A leucine on one helix of the target, a bacterial DUF86 domain-containing protein, sits ringed by side chains from a 67-residue minibinder. Every structure and every effect on binding described here comes from computation, not from measurement.

The target sequence is: MPPELGDRDRALVLDMILAAEDALGFVAGFDVKTFAGSKLHQNAATIRSIEVVGEAAGRLSPECRQAHDDVQWSEIIGMRHRLIHGYDKVSLDLVWQVLQEDLPDLLQALRRIHIA

The starting binder is: MRRHRRYRYEVSQLDPEERREYFIDFFLDFYRDNGGDLEVVDLFRPMFERHGVDITREEALEAIRRL

Backbone model:
Amino acid sequence: MPPELGDRDRALVLDMILAAEDALGFVAGFDVKTFAGSKLHQNAATIRSIEVVGEAAGRLSPECRQAHDDVQWSEIIGMRHRLIHGYDKVSLDLVWQVLQEDLPDLLQALRRIHIA
Amino acid sequence: MRRHRRYRYEVSQLDPEERREYFIDFFLDFYRDNGGDLEVVDLFRPMFERHGVDITREEALEAIRRL
Repeated sequence: MPPELGDRDRALVLDMILAAEDALGFVAGFDVKTFAGSKLHQNAATIRSIEVVGEAAGRLSPECRQAHDDVQWSEIIGMRHRLIHGYDKVSLDLVWQVLQEDLPDLLQALRRIHIA
Repeated sequence: MRRHRRYRYEVSQLDPEERREYFIDFFLDFYRDNGGDLEVVDLFRPMFERHGVDITREEALEAIRRL
């Protein structure tokens, strides 16, 4: 078993779990066509929830990240940058891919970390 | 007792009143940033529930009116 998480790291992991669940919840049941047609849902899933996950991951202690090196922390931390190609533009296809593939995988890993 | 909330990453550790204020502020900011669309009230209902924020639809509308 890895060492016990510090209280701050545990709170950050929980914040990431809850934000990821919010992002997935905003678009539950959507297909890409429905998602592309709703700026409100795009903004909700992207700007607040996905950005919160990346910021929280960046605040984790190096010890926590090293103990769970099966997670691609640098990619998670940089996720917001990759999804936004300009000040006010969102890459719709990349956001959709994150919501459908990357974020569910991360959520599973975060839940393992949280209960450890 | 009450603080102006700028620390967004340990939200899960806020006491219930601070958590309520944080999510209401986030909701209001989102409402304004998205053209004042009242659909935001219904969009955010499941998020409020997920975070244990006890706010009715009428209370959310009242918060908008006070902007």

At the outset, both binder helices meet that leucine, target Leu40. The second also reaches target Leu18, Asp22 and Phe26, while a loop near the binder's N-terminus hydrogen-bonds to target Asp15. Each trial alters the incumbent, the best design so far, and is compared with it.

## Glutamine at 43

What does Leu43→Gln do in the binder's second helix? Predicted binding is weaker, and the starting design stays. Leucine rests against target Phe26, Leu40 and His41, whereas glutamine keeps only His41, to which it adds a hydrogen bond. That bond apparently cannot repay the lost hydrophobic contact.

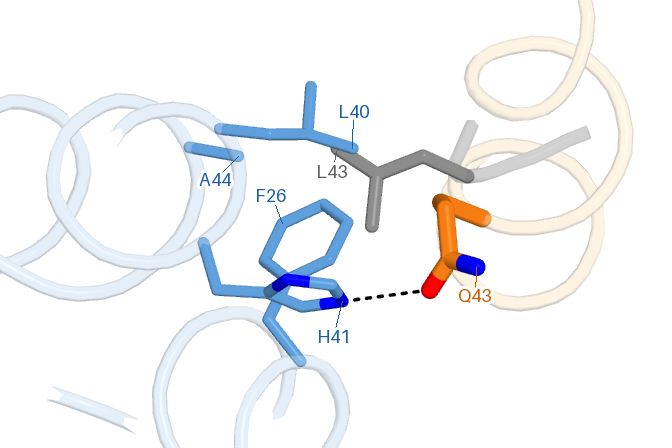
Leu43→Gln, with the old side chain gray, the new one orange, and target Phe26, Leu40, His41 and Ala44 blue. Each close-up shows one of several predicted models, with close polar atoms joined by dashes; a bond that most other predictions lack is treated as absent in the text.

## Leucine at 51

How does His51→Leu fare, farther along that helix? It gives a much poorer predicted binder and is dropped. Both side chains touch target Leu18, but histidine also lies against target Asp22 and hydrogen-bonds to it. Leucine offers a carboxylate no donor, which probably explains the loss.

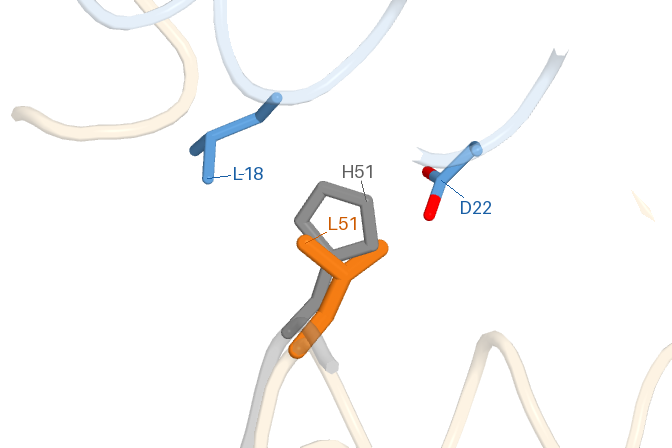
His51→Leu beside target Leu18 and Asp22.

## Isoleucine at 11

What follows from Val11→Ile in the binder's loop? Predicted binding is stronger, and this becomes the incumbent. Either residue hydrogen-bonds to target Asp15 through the backbone. Elsewhere, binder Arg50 gains contact with target Leu18, and binder His51 sits less snugly against target Asp22. The extra carbon may fill space better, but the contacts offer no clear explanation.

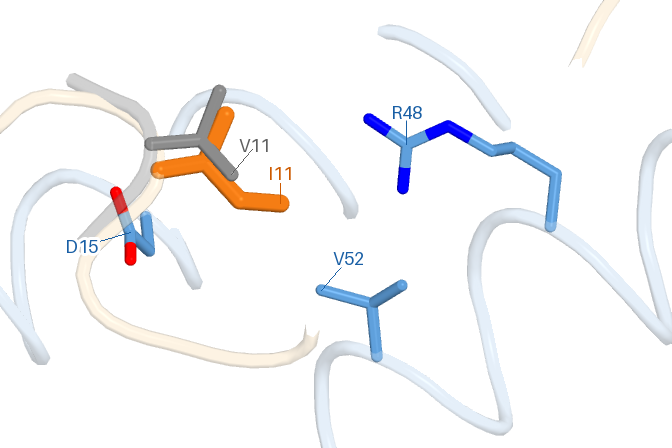
Val11→Ile with target Asp15, Arg48 and Val52.

## Positions 4, 8 and 13

What if the loop takes His4→Tyr, Arg8→Gln and Gln13→Ala together? The result is a better predicted binder, and all three changes carry forward. Binder positions 4 and 8 previously lack steady partners; now Tyr4 grazes target Glu51 and Gln8 brushes target Arg59. The short Ala13 retains only a trace of glutamine's contact with target Ala11. Polar groups near those target charges may help, but no single change can take the credit.

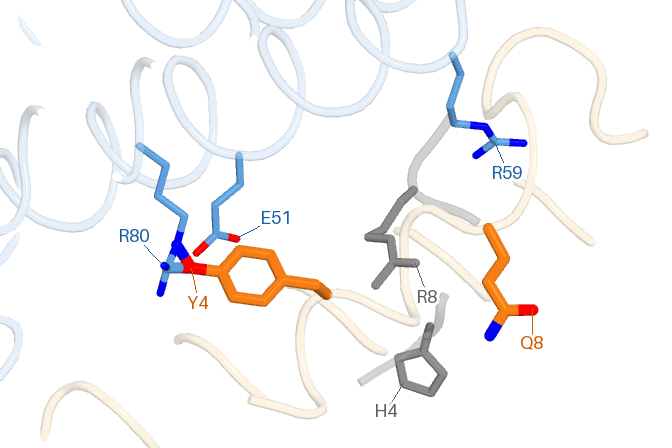
His4→Tyr and Arg8→Gln with target Glu51, Arg59 and Arg80, the old binder overlaid on the new pose.

## Positions 8, 11 and 47

How do Gln8→Asp and Ile11→Asn in the loop combine with Met47→Tyr in the second helix? Predicted binding is far weaker, so none is kept. The binder shifts, Asp8 and Asn11 find no lasting partners, and position 11 loses its backbone bond to target Asp15. Binder Glu10 also parts from target Arg8, and binder Ser12 from target Leu14. Tyr47 preserves methionine's contacts with target Asp22 and Phe26, but not Arg48. A loosened loop seems the likely problem, though any of the changes could cause it.

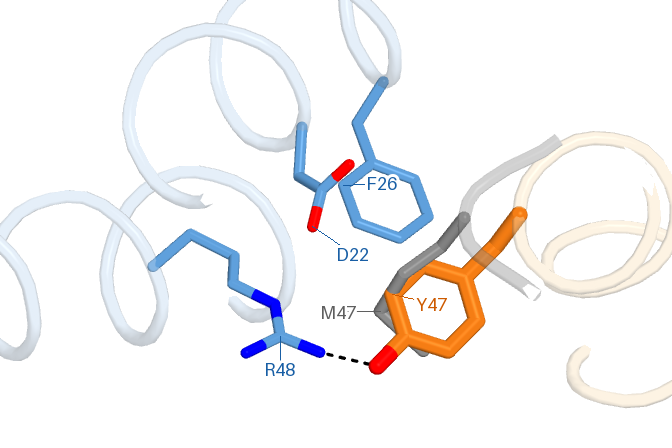
Met47→Tyr with target Asp22, Phe26 and Arg48.

## Positions 10, 13 and 39

What about Glu10→Leu and Ala13→Gly in the loop, with Glu39→Pro in the second helix? This is a far poorer predicted binder, and the incumbent stands. Glu10 touches target Arg8, Ala11 and Leu12, forming a salt bridge with the arginine; leucine reaches only Leu12. Gly13 loses touch with target Ala11, and Pro39 only skims target Leu40, where glutamate makes firm contact. Glycine may slacken the loop and proline may disturb the helix, but their effects cannot be separated from leucine's.

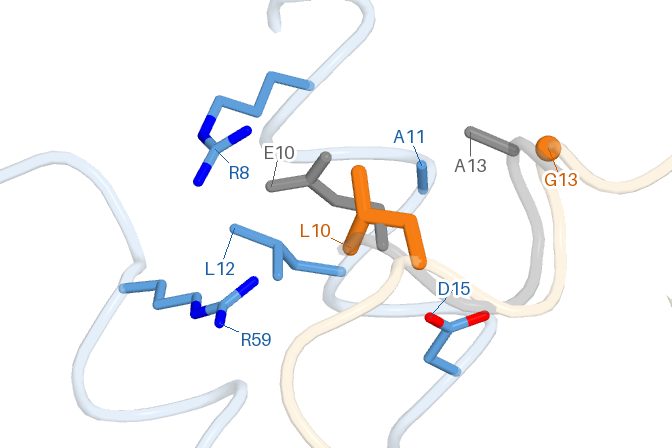
Glu10→Leu and Ala13→Gly with target Arg8, Ala11, Leu12, Asp15 and Arg59.

## Phenylalanine at 9

Does Tyr9→Phe in the loop make a difference? Predicted binding is about the same, and tyrosine stays. Its faint contact with target Arg59 disappears, while an equally faint one with target Asp15 persists. The hydroxyl seems to contribute little in this incumbent.

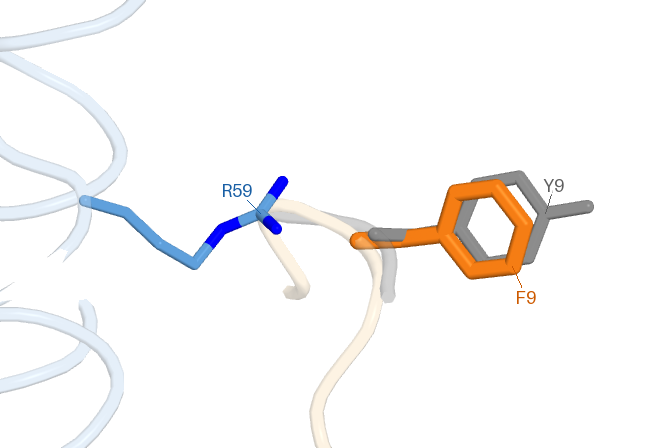
Tyr9→Phe near target Arg59.

## Phenylalanine at 4

What does the same swap do earlier in the loop, as Tyr4→Phe? It makes predicted binding much weaker and is discarded. The light contact with target Glu51 vanishes and the binder repositions. Its Glu10 loses the salt bridge to target Arg8, its Gln8 replaces Ile11 in bonding to target Asp15, and its Tyr7 settles against target Leu12 and Arg59. Since only a hydroxyl is removed, that group may help hold the loop in register, although so slight a contact hardly explains so large an effect.

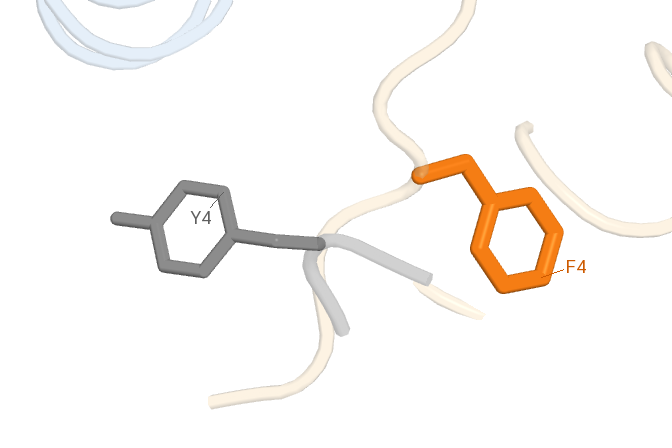
Tyr4→Phe, with the old binder overlaid on the new pose and no target residue near enough to draw.

## Glutamate at 8

How does the loop respond to Gln8→Glu? Predicted binding is essentially unchanged, so the incumbent keeps glutamine. A glancing contact with target Arg59 becomes a backbone hydrogen bond. No salt bridge appears, which may be why the added negative charge brings no clear benefit.

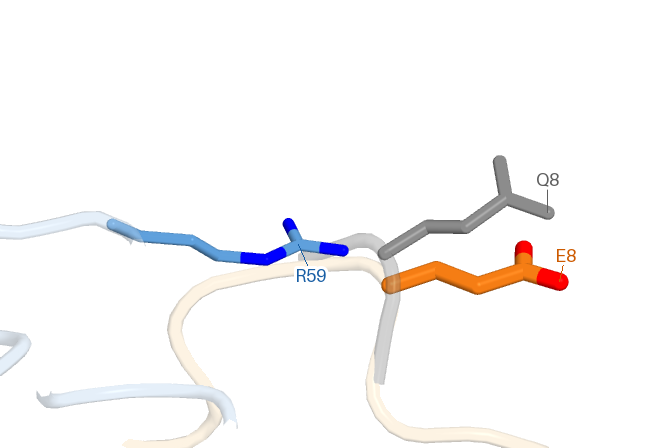
Gln8→Glu near target Arg59.

## Serine at 40

What comes of Val40→Ser in the second helix? The design is a poorer predicted binder, and valine is retained. Valine nestles against target Leu40, which serine scarcely reaches. A smaller, polar side chain presumably leaves that hydrophobic surface less well covered.

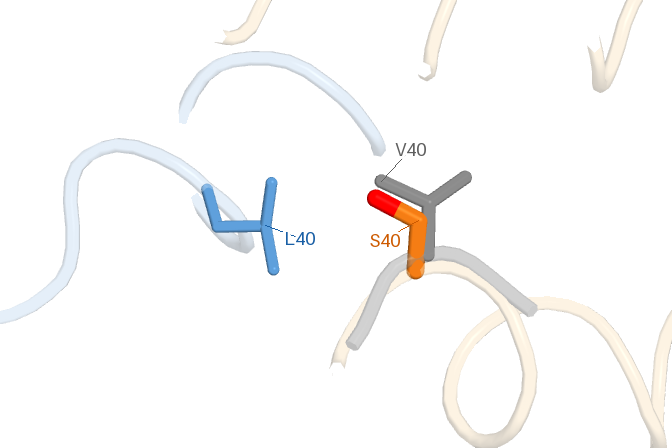
Binder Val40→Ser beside target Leu40.

## Histidine at 34

How does Asn34→His fare in the first helix? Predicted binding is weaker, and the change is dropped. Both residues touch target Leu40 and hydrogen-bond to target Asn43, and histidine additionally leans on that asparagine. The contacts do not explain the decline; perhaps the bulkier ring fits less comfortably.

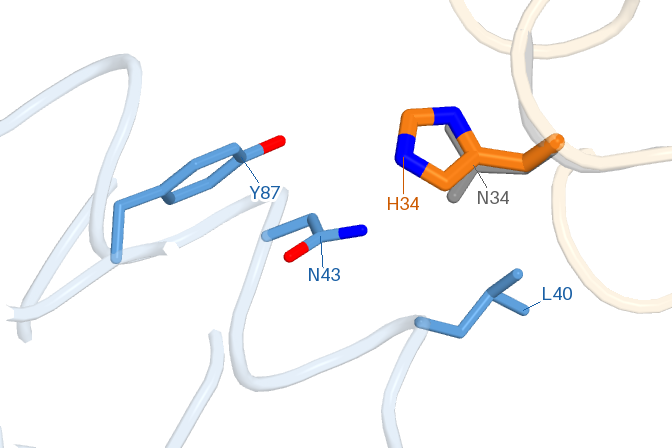
Asn34→His with target Leu40, Asn43 and Tyr87.

## Methionine at 4

What is the effect of Tyr4→Met in the loop? It yields a poorer predicted binder, leaving the incumbent in place. Methionine loses tyrosine's slight contact with target Glu51 and finds no steady substitute. Farther away, binder Arg50 leaves target Leu18, while binder Leu43 and His51 gain packing against target His41 and Asp22, respectively. Methionine and phenylalanine both lack a hydroxyl, suggesting that hydrophobic bulk alone is insufficient here.

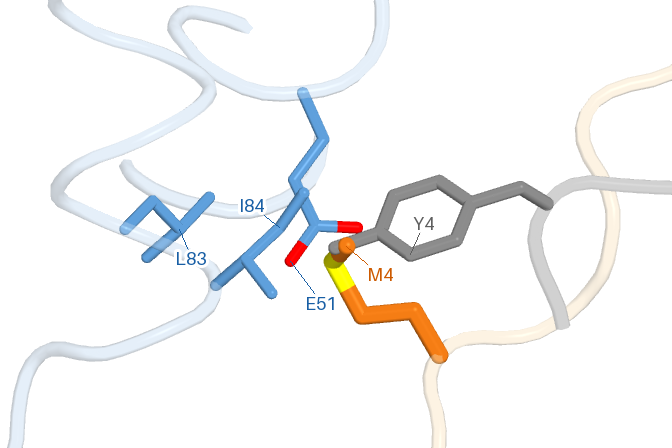
Tyr4→Met with target Glu51, Leu83 and Ile84, the old binder overlaid on the new pose.

## Proline at 10

What happens with Glu10→Pro in the loop? Predicted binding is stronger, making this the new incumbent. Proline gives up the salt bridge to target Arg8 but still lies against target Arg8, Ala11 and Leu12. Binder Tyr4 now hydrogen-bonds to target Glu51, binder Tyr22 does so to target Arg48, and binder Tyr9 meets target Ala56.

Proline restricts the backbone and may hold the loop in a shape that suits this surface, something the earlier leucine would not do. The salt bridge appears dispensable when the surrounding fit improves.

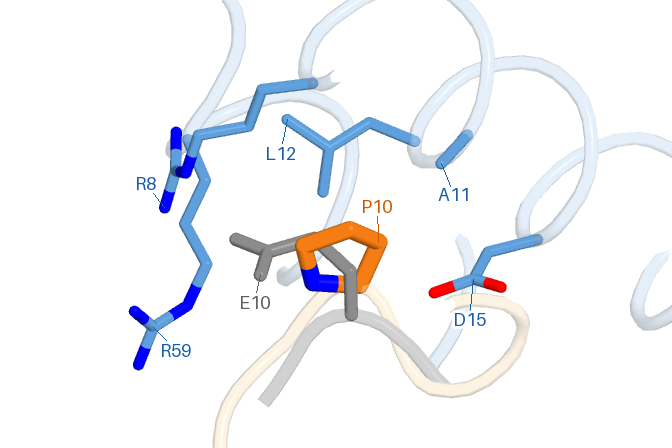
Glu10→Pro with target Arg8, Ala11, Leu12, Asp15 and Arg59.

## Isoleucine at 43

Does Leu43→Ile matter in the second helix? It produces a much poorer predicted binder, so leucine remains. Isoleucine keeps the contacts with target Phe26 and Leu40 and adds His41, while binder Phe44 gains target Ala44. However, binder Asn34 loses target Leu40, binder Tyr9 loses target Val52, and binder Ser12 no longer bonds to the backbone of target Ala11. Isoleucine branches next to the backbone, which suits helices less well and may alter how the whole binder sits.

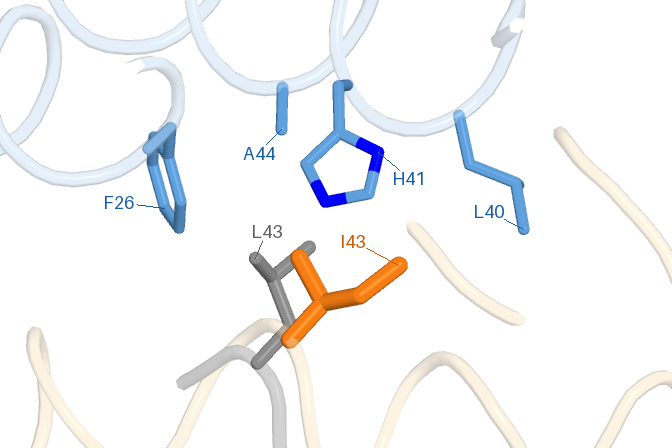
Leu43→Ile with target Phe26, Leu40, His41 and Ala44.

## Tyrosine at 50

What does Arg50→Tyr do in the same helix? Predicted binding is weaker, and arginine stays. Arginine lies along target Leu18 and forms salt bridges with target Glu21 and Asp22. Tyrosine still touches Leu18 and Glu21, hydrogen-bonding to the latter, but loses Asp22 and both bridges. Binder Tyr9, Ser12 and Met47 also shed contacts. This acidic patch probably prefers a positive charge to a neutral hydroxyl.

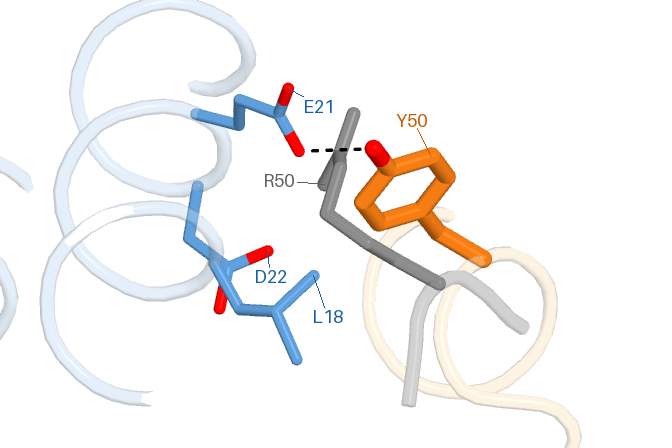
Arg50→Tyr with target Leu18, Glu21 and Asp22.

## Valine at 43

How does Leu43→Val in the second helix compare with the incumbent? It is a poorer predicted binder and is not kept. Like isoleucine, valine adds target His41 to leucine's contacts with target Phe26 and Leu40. Again binder Tyr9 loses target Val52 and binder Ser12 its bond to target Ala11; binder Met47 also leaves target Arg48. Valine shares isoleucine's early branch, so shape may matter more than size here.

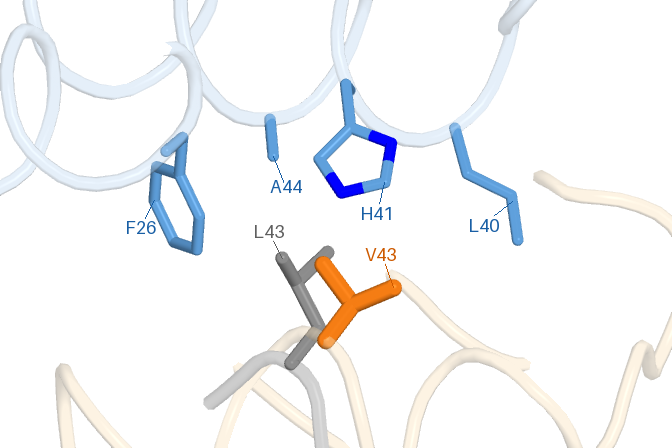
Leu43→Val with target Phe26, Leu40, His41 and Ala44.

## The resulting design

The best design overall carries His4→Tyr, Arg8→Gln, Glu10→Pro, Val11→Ile and Gln13→Ala, all in the N-terminal loop. It is a far better predicted binder than the start, and its interface is modelled with confidence.

Its sequence is: MRRYRRYQYPISALDPEERREYFIDFFLDFYRDNGGDLEVVDLFRPMFERHGVDITREEALEAIRRL

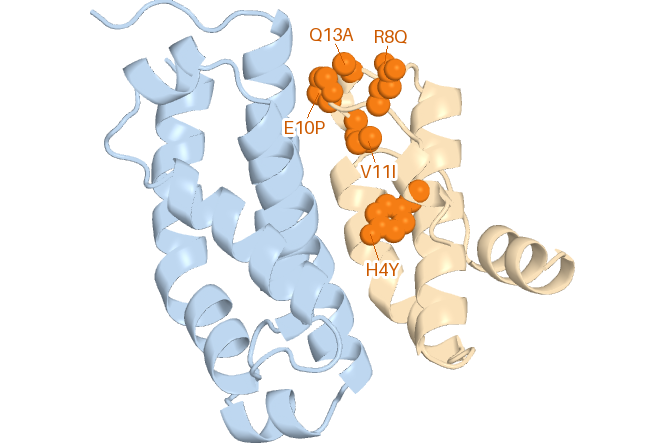
The final complex, with the target pale blue, the binder pale orange and side chains that differ from the start as orange spheres.

What does this target want from a binder? In the loop, the predictions favor tyrosine at 4, offering a hydroxyl to target Glu51, rigid proline at 10 and isoleucine at 11. Binder Ile11 and Ser12 hydrogen-bond to target Asp15, while the aromatic ring at 9 lies among target Leu12, Val52, Glu55, Ala56 and Arg59.

In the helices, they favor hydrophobic cover for target Leu40 and Phe26, with valine at binder position 40 and leucine at 43. Binder Phe26, Phe30, Phe44 and Met47 extend the packing, though none is tested alone. The preferred polar partners are a compact asparagine at 34 for target Asn43, a positive arginine at 50 for target Glu21 and Asp22, and a hydrogen-bonding histidine at 51 for target Asp22.

The predictions argue against losing the hydroxyl at binder position 4, the charge at 50 or the hydrogen bond at 51. They also disfavor histidine at 34, a small polar residue at 40, and polar or beta-branched side chains at 43.